Designing a nanobody against a stress responsive alpha/beta barrel protein

A binder at this site must cover hydrophobic side chains that lie among charged ones. Burying the former is favorable, but shielding the latter from water carries a cost unless they find new partners. The target is a stress responsive alpha/beta barrel protein from Prolixibacter, and the binder is a 125-residue nanobody. Every structure and binding outcome here comes from computation, with nothing measured in the laboratory.

Target sequence: MINHTVLFKMKDFDSSSAKKEAIEKLTAALLNLKNEISELKHIEVNQHYTLDAPSFDICLVTHFENIDDLDVYRVHPEHLKVIDLVKELTTERAAVDFNF

Starting nanobody: QVQLVESGGGSVQAGGSLRLSCAASGQTSSIYIMGWFRQAPGKEREGVAALIVSIGGTYYADSVKGRFTVSLDNAKNTVYLQMNSLKPEDTALYYCAATTNRSAMFVYDSDYDYWGQGTQVTVSA

Computed backbone of the complex, before any changes:
């Protein structure tokens, strides 16, 4: 299987409350992909245990049967909507893909 | 190494069309995504359109959906951007970009390894 793990760093927000709302909005949108995309076999979305640390804010873990299914996920219409939200709310991204 | 060379920019009136080309050369067989970014004066660079080379799957920014089409000629290692129904808001420096990173996301410019010099598109009212 393929593990696609992604870290996001949020943009600067006017308040901790605004940043928390943005994290919750992005988390909900990511988790909903499991309902829409059959190739997405597993999803985990977790946030950093402190809100204002100088580190990445969100960890996304996704599982796919193979690389072809990951490509189907990447161009899926529902995933493309989430990409627009990611670009709006985040400033940095890192990713690693591995077999398991 | 991959080199990208854009062409096809220019000036048109609103409602007009242009076709941008981006020829890739060098070690092109490992390219995963090819795409187009643009930067208007005083604005951040934004993703416009892209495709996954192996499967032809595409991404379009909402602002260009239905007006722009990205396509690939594998024999020429050339990606095209057909721009129809052009608006003054489309005025920008257009960059071709490519990545060999299979973990990349279409809209993240930091995920792209190779960039062209840019070609200017100007749309007058």
């Amino acid at each position: 299987m393929i593990n696609h793990t992604v870290l996001f760093k949020m943009k600067d927000f006017d308040s901790s409350s605004a940043k928390k709302e943005a994290i919750e909005k992005l988390t909900a949108a990511l988790l909903n992909l499991k309902n829409e995309i059959s190739e997405l076999k597993h999803i985990e979305v977790n946030q950093h245990y402190t809100l204002d640390a100088p580190s990445f804010d969100i960890c996304l873990v996704t599982h796919f049967e193979n690389i072809d299914d990951l490509d189907v996920y990447r161009v899926h219409p529902e995933h493309l909507k989430v990409i627009d939200l990611v670009k709006e709310l985040t400033t940095e991204r890192a990713a690693v893909d591995f077999n398991f | 190494q991959v080199q990208l060379v854009e062409s096809g920019g220019g000036s048109v009136q609103a409602g007009g069309s242009l076709r941008l080309s981006c020829a890739a050369s060098g070690q092109t067989s490992s390219i995963y995504i090819m795409g187009w970014f643009r930067q208007a004066p005083g604005k951040e660079r934004e993703g416009v359109a892209a495709l996954i080379v192996s499967i032809g799957g595409t991404y379009y920014a909402d602002s260009v959906k239905g007006r722009f089409t990205v396509s690939l000629d594998n024999a020429k290692n050339t990606v095209y951007l057909q721009m129809n129904s052009l608006k003054p808001e489309d005025t920008a420096l257009y960059y071709c970009a490519a990545t060999t990173n299979r973990s990349a996301m279409f809209v993240y410019d930091s995920d792209y390894d190779y960039w062209g010099q840019g070609t200017q598109v100007t749309v007058s009212a």

Residues are numbered sequentially along each chain, without an antibody numbering scheme. The nanobody's binding loops, CDR1, CDR2 and CDR3, face a helical stretch of the target from Asp71 to Lys87 and a neighboring strand from Thr91 to Asp97. Each step makes substitutions in the baseline, the best nanobody so far, and is compared with it.

Step 1. With p.Tyr59Trp in CDR2 and p.Val107Ile in CDR3, the design ranks lower. Trp59 still rests against target Leu80 but lacks the tyrosine's hydrogen bond to Asp84. Ile107 touches target Ile83 and Lys87 as valine did, while binder Phe106 loses contact with Leu80. Either substitution could be responsible, and neither is kept.

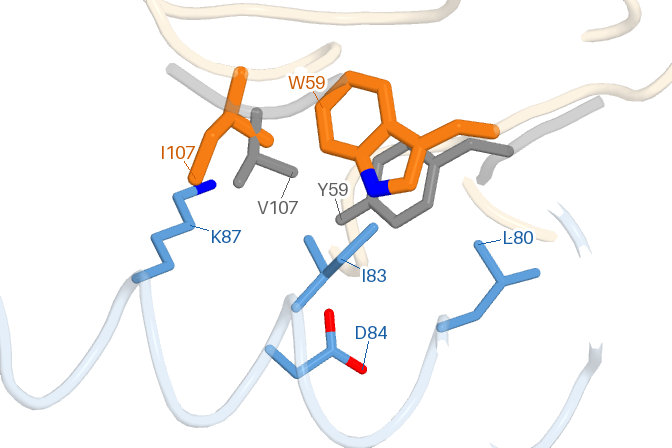
Substitutions p.Tyr59Trp and p.Val107Ile near target Leu80, Ile83, Asp84 and Lys87, with old side chains gray, new ones orange and target residues blue. In every panel, a dashed line is a polar contact in that particular model; some don't hold up in repeat predictions, and the text doesn't count them.

Step 2. Predicted affinity is lower with p.Arg102Lys in CDR3, so arginine stays. The backbone hydrogen bond to target Arg74 survives, but the salt bridge to Asp71 does not. Positive charge alone seems insufficient: arginine's longer reach and broad guanidinium group may be needed to meet the carboxylate.

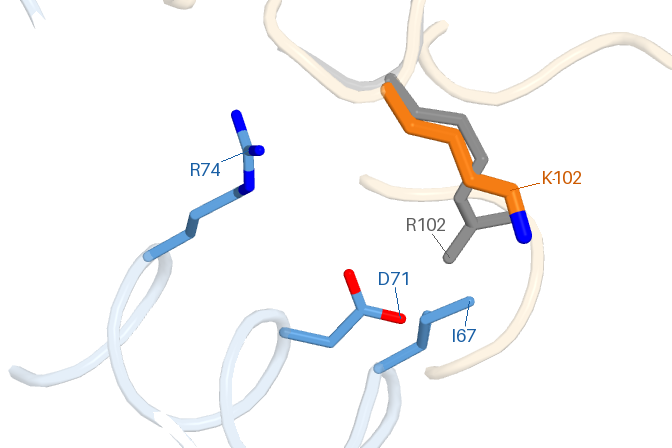
Substitution p.Arg102Lys with target Ile67, Asp71 and Arg74.

Step 3. The CDR2 substitution p.Ile52Leu is expected to enhance affinity and enters the baseline. Isoleucine packs against target Arg74 and Val75, whereas leucine meets Asp71 and Val75. Binder Ser54 gains a hydrogen bond to Asp71, and Tyr59 gains packing against target Ile83 and Asp84, although Val107 leaves Ile83. Moving the side-chain branch outward may let the loop settle better on the helix.

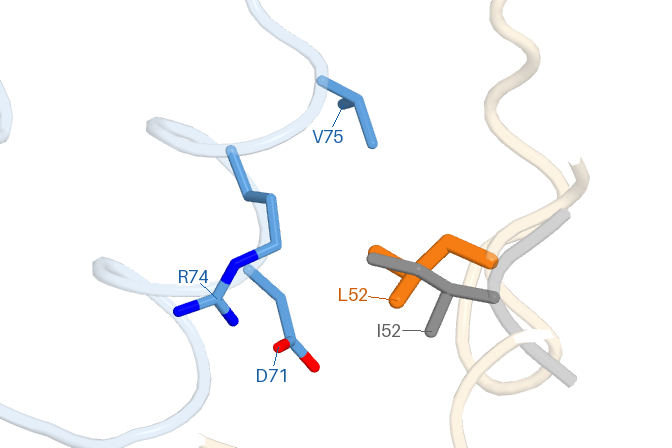
Substitution p.Ile52Leu with target Asp71, Arg74 and Val75.

Step 4. After p.Tyr32Gln in CDR1, predicted binding is essentially unchanged, and the baseline retains tyrosine. Tyr32 both hydrogen-bonds to and packs against target Asp71 and Arg74, while glutamine finds no lasting partner. The lost contacts do not explain the tie, and may contribute less than their appearance suggests.

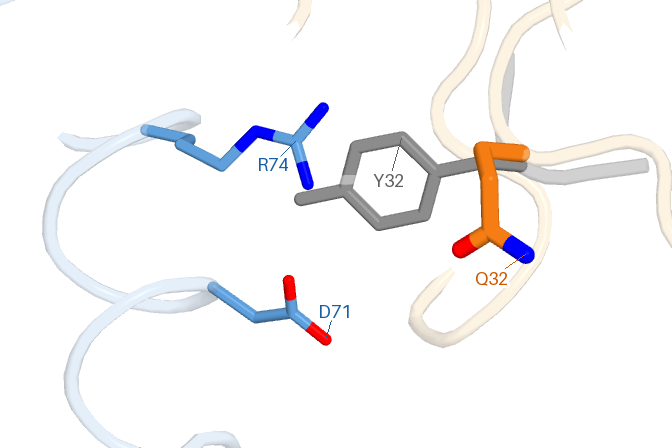
Substitution p.Tyr32Gln with target Asp71 and Arg74.

Step 5. Introducing p.Tyr108Phe in CDR3 reduces predicted binding, and the change is discarded. The ring still lies against target Val86, Glu92 and Arg93, but contact with Lys87 disappears, along with hydrogen bonds to Thr90 and the Glu92 backbone. Since phenylalanine lacks only the hydroxyl, that group probably helps anchor the ring at the start of the strand.

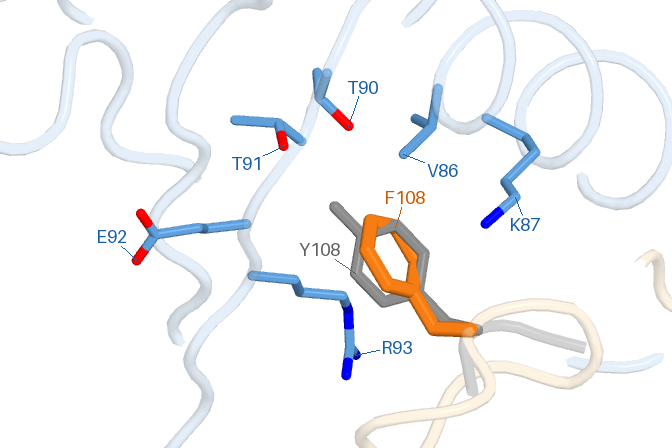
Substitution p.Tyr108Phe with target Val86, Lys87 and Thr90 through Arg93.

Step 6. The CDR2 variant p.Ser54Gly ranks about level with the baseline, which keeps serine. Glycine gives up the hydrogen bond to target Asp71, and binder Phe106 no longer touches Arg74. The serine's bond appears dispensable, perhaps because Asp71 has other partners.

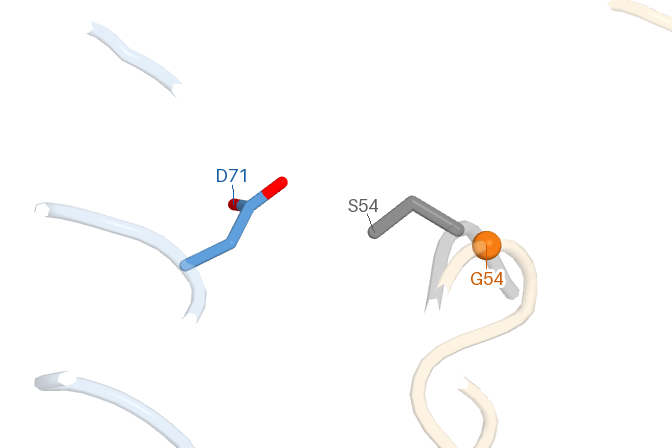
Substitution p.Ser54Gly with target Asp71.

Step 7. With p.Tyr32Arg, predicted affinity is lower, and tyrosine again stays. Arginine forms no stable contact with target Asp71 or Arg74, and the backbone hydrogen bond from binder Ala104 to Arg74 is lost. Glutamine shed the tyrosine's contacts without penalty, so the likelier problem is an added positive charge near Arg74.

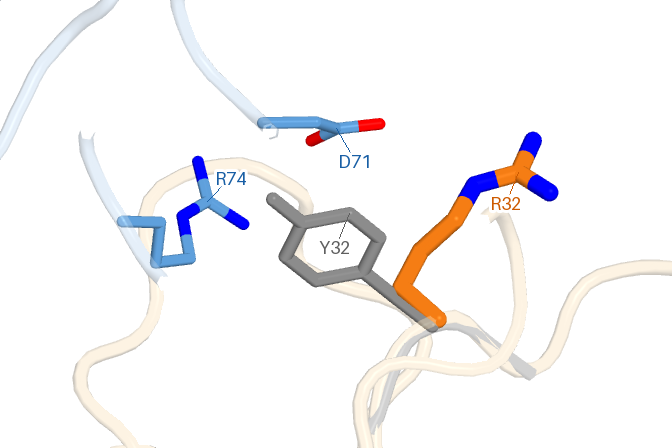
Substitution p.Tyr32Arg with target Asp71 and Arg74.

Step 8. Combining p.Tyr32Trp with p.Ser54Ala gives a design that ranks far lower and is dropped. Trp32 only packs against target Asp71, and Ala54 has no persistent contact. Binder Leu52, Ile55 and Phe106 also lose packing along the helix. The earlier tolerance of glycine at 54 casts suspicion on the bulky indole, but neither substitution is tested alone.

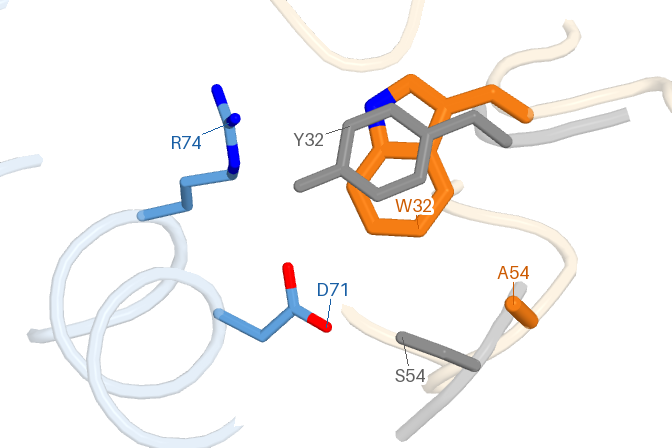
Substitutions p.Tyr32Trp and p.Ser54Ala with target Asp71 and Arg74.

Step 9. Together, p.Ser103His and p.Met105Leu in CDR3 are expected to reduce affinity, so neither is adopted. His103 preserves the hydrogen bonds to target Arg93 and Asp97 and adds packing against Val96 and Asp97. Leu105 retains Ile83 and Arg93 but misses Val86 and Lys87, which methionine reaches. Binder Tyr59 also loses packing, and the cost cannot be assigned to one substitution.

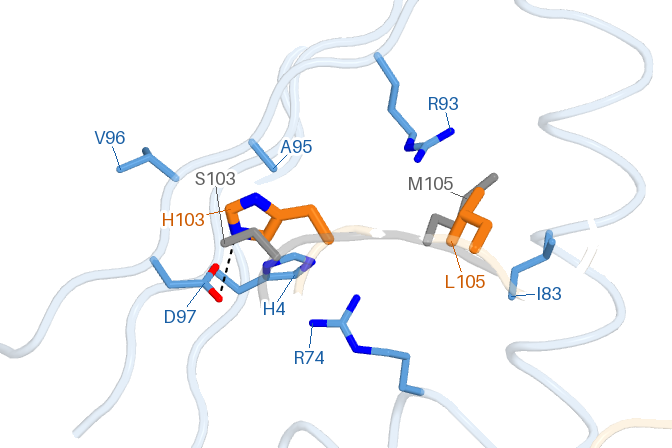
Substitutions p.Ser103His and p.Met105Leu with target residues including Ile83, Arg93, Ala95, Val96 and Asp97.

Step 10. The p.Arg102Asn variant ranks lower and is set aside. Short, neutral asparagine keeps the backbone hydrogen bond to target Arg74 but cannot form a salt bridge with Asp71. Binder Tyr32, Ile55 and Phe106 each lose some packing, suggesting that the arginine helps hold this end of the interface together.

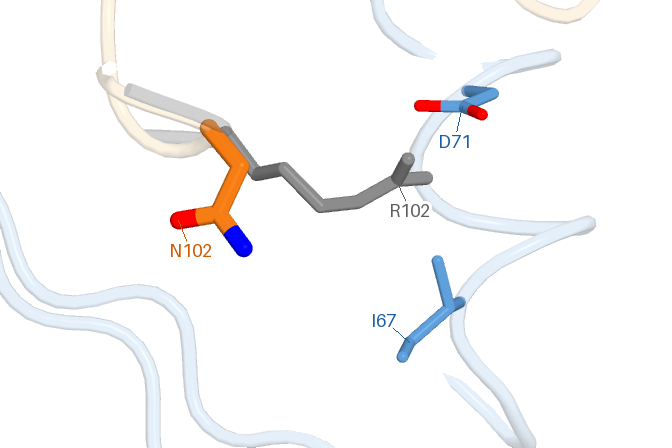
Substitution p.Arg102Asn with target Ile67 and Asp71.

Step 11. Predicted binding is sharply reduced by p.Ser103Gly, and serine remains. The backbone still hydrogen-bonds to target Arg93, but packing against Ala95 and the hydrogen bond to Asp97 vanish. Binder Tyr108 also loses its bond to the Glu92 backbone. The serine probably fastens CDR3 to the strand, and glycine's flexibility may compound its loss.

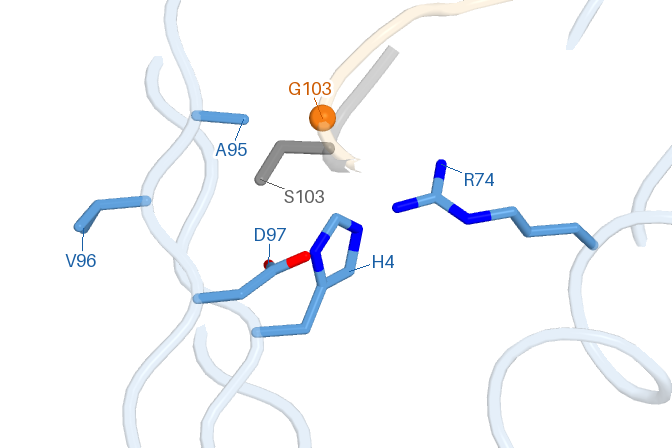
Substitution p.Ser103Gly with target residues including Ala95, Val96 and Asp97.

Step 12. Predicted affinity is higher with p.Tyr59Trp and p.Met105Glu, and both join the baseline. Glu105 gives up methionine's contacts with target Val86 and Lys87 but forms a salt bridge with Arg74 and a hydrogen bond with His79, while still packing against Ile83 and Arg93. Trp59 covers target Leu80 and Ile83 and, this time, hydrogen-bonds to Asp84. Charge pairing is a plausible source of the gain, though the two substitutions are not separated.

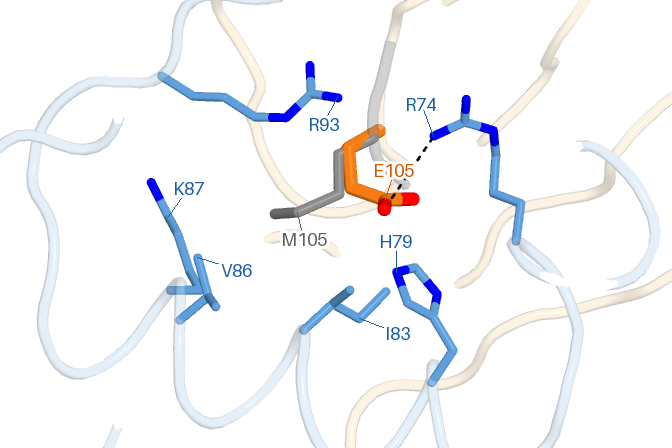
Substitution p.Met105Glu with target Arg74, His79, Ile83, Val86, Lys87 and Arg93.

Step 13. With p.Glu105Tyr, the design ranks far lower, so glutamate is retained. Tyrosine touches only target Arg93, forfeiting the salt bridge to Arg74, the hydrogen bond to His79 and packing against Ile83. Uncharged methionine was accommodated here, so the rigid ring may fit poorly in addition to removing the charge.

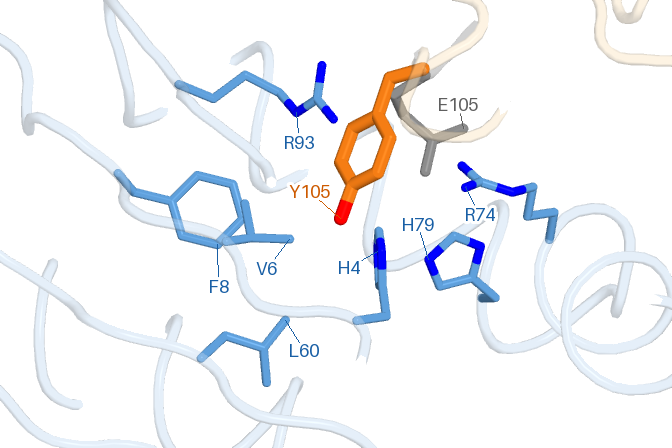
Substitution p.Glu105Tyr with target residues including Arg74, His79 and Arg93.

Step 14. The CDR3 substitution p.Phe106Tyr is expected to reduce affinity greatly and is rejected. Phenylalanine sits among target Arg74, Val75, Leu80 and Ile83, whereas tyrosine keeps only Arg74 and Leu80. Its hydroxyl gains no hydrogen bond to the target and probably displaces the ring from this largely nonpolar patch.

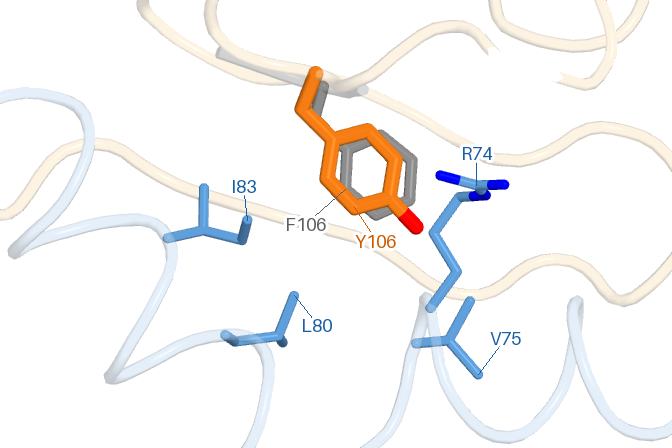
Substitution p.Phe106Tyr with target Arg74, Val75, Leu80 and Ile83.

Step 15. For p.Tyr108Glu, predicted binding is reduced, leaving the baseline as it is. Glutamate forms a salt bridge with target Lys87 and still touches Arg93, but loses packing against Val86 and the hydrogen bond to Thr90. Taken with the phenylalanine result, this suggests that the position benefits from both ring and hydroxyl.

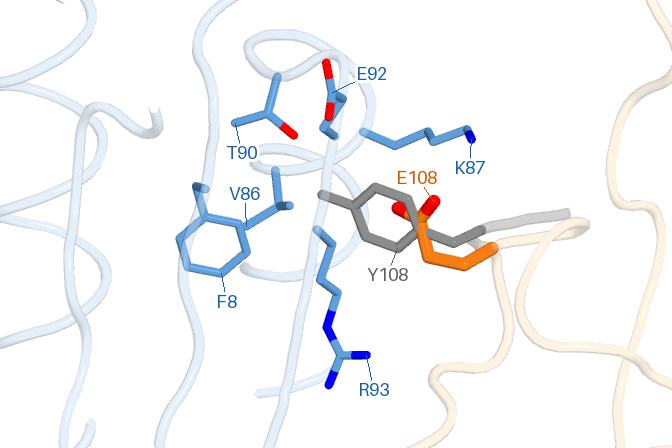
Substitution p.Tyr108Glu with target residues including Val86, Lys87, Thr90 and Arg93.

Step 16. The pair p.Phe106Asp and p.Val107Gln ranks far lower and is not carried forward. The original side chains cover target Arg74, Val75, Leu80, Ile83 and Lys87, but the variant cannot be placed reliably on the target, so its contacts are unknown. A carboxylate on the nonpolar patch is a likely liability, although the glutamine may contribute.

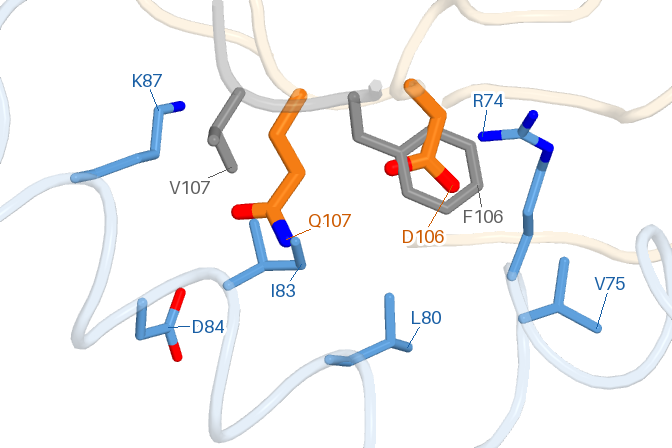
Substitutions p.Phe106Asp and p.Val107Gln with target Arg74, Val75, Leu80, Ile83, Asp84 and Lys87.

Step 17. The reversion p.Leu52Ile lowers predicted affinity, and leucine stays. Packing shifts from target Asp71 back to Arg74, and binder Ser54 loses its hydrogen bond to Asp71. That bond appeared dispensable in step 6, so leucine's own shape more likely explains the preference.

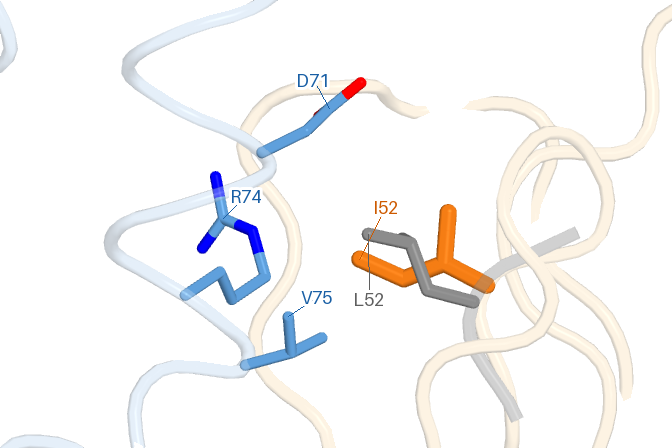
Substitution p.Leu52Ile with target Asp71, Arg74 and Val75.

Step 18. With p.Arg102Phe, the design ranks lower, and arginine is kept. The backbone hydrogen bond to target Arg74 persists, but the ring gains no packing to offset the missing salt bridge to Asp71. Lysine, asparagine and phenylalanine all lose that bridge, making it the likely common cause.

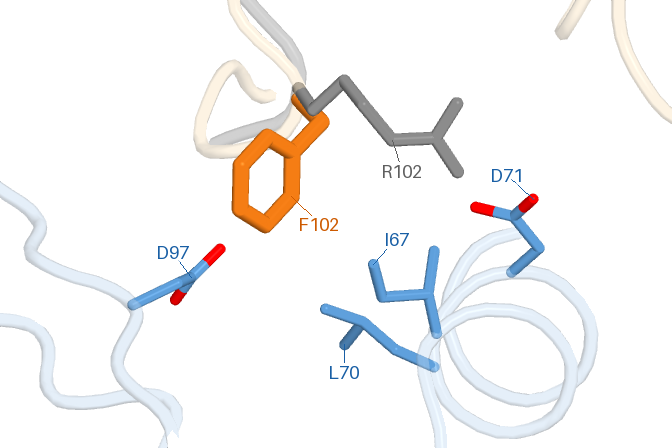
Substitution p.Arg102Phe with target Ile67, Leu70, Asp71 and Asp97.

Step 19. Predicted binding is improved by p.Val107Asn, which enters the baseline. Asparagine preserves valine's packing against target Ile83 and Lys87 and adds a hydrogen bond to the Ile83 backbone. Neighboring binder Tyr108 trades contact with Val86 for Lys87 and gains a hydrogen bond to the Thr91 backbone. The small amide may secure this part of CDR3 without sacrificing coverage.

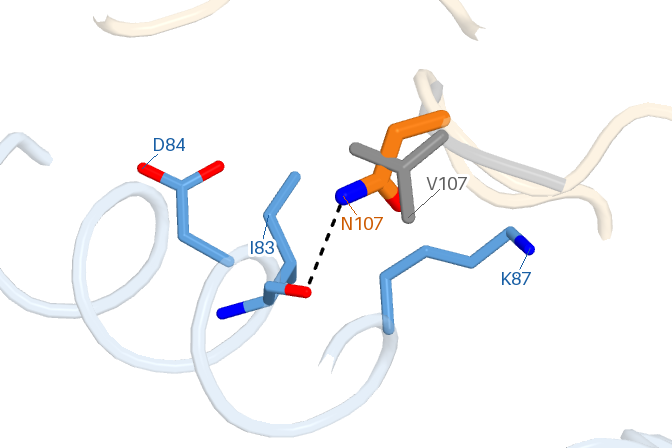
Substitution p.Val107Asn with target Ile83, Asp84 and Lys87.

The best design overall carries p.Ile52Leu, p.Tyr59Trp, p.Met105Glu and p.Val107Asn. It ranks far higher than the starting nanobody, and its interface is predicted with confidence.

Final nanobody: QVQLVESGGGSVQAGGSLRLSCAASGQTSSIYIMGWFRQAPGKEREGVAALLVSIGGTWYADSVKGRFTVSLDNAKNTVYLQMNSLKPEDTALYYCAATTNRSAEFNYDSDYDYWGQGTQVTVSA

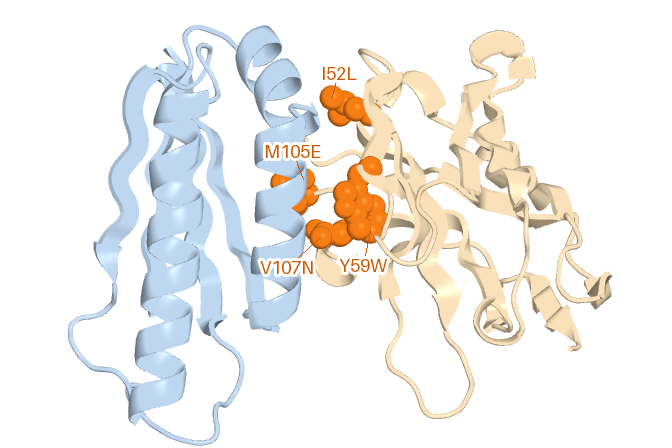
The final complex, with the target pale blue, the binder pale orange and side chains that differ from the start shown as orange spheres.

The predictions favor a binder whose CDR3 pairs a nonpolar ring with well-placed polar groups. Phe106 covers target Val75, Leu80 and Ile83. Around it, Arg102 pairs with target Asp71, Glu105 with Arg74 and His79, Ser103 with Asp97, Asn107 with the Ile83 backbone, and Tyr108 with Thr90 and the adjoining strand. In CDR2, leucine is preferred to isoleucine at 52, and tryptophan at 59 is compatible with the best design, though its own contribution is unresolved. Binder positions 32 and 54 tolerate glutamine and glycine, respectively.

The predictions disfavor added polarity at binder position 106, tyrosine at 105, glycine at 103, arginine at 32, and any replacement tried for Arg102 or Tyr108. On this target, a polar group is expected to help when it reaches a partner without giving up the packing that matters around it.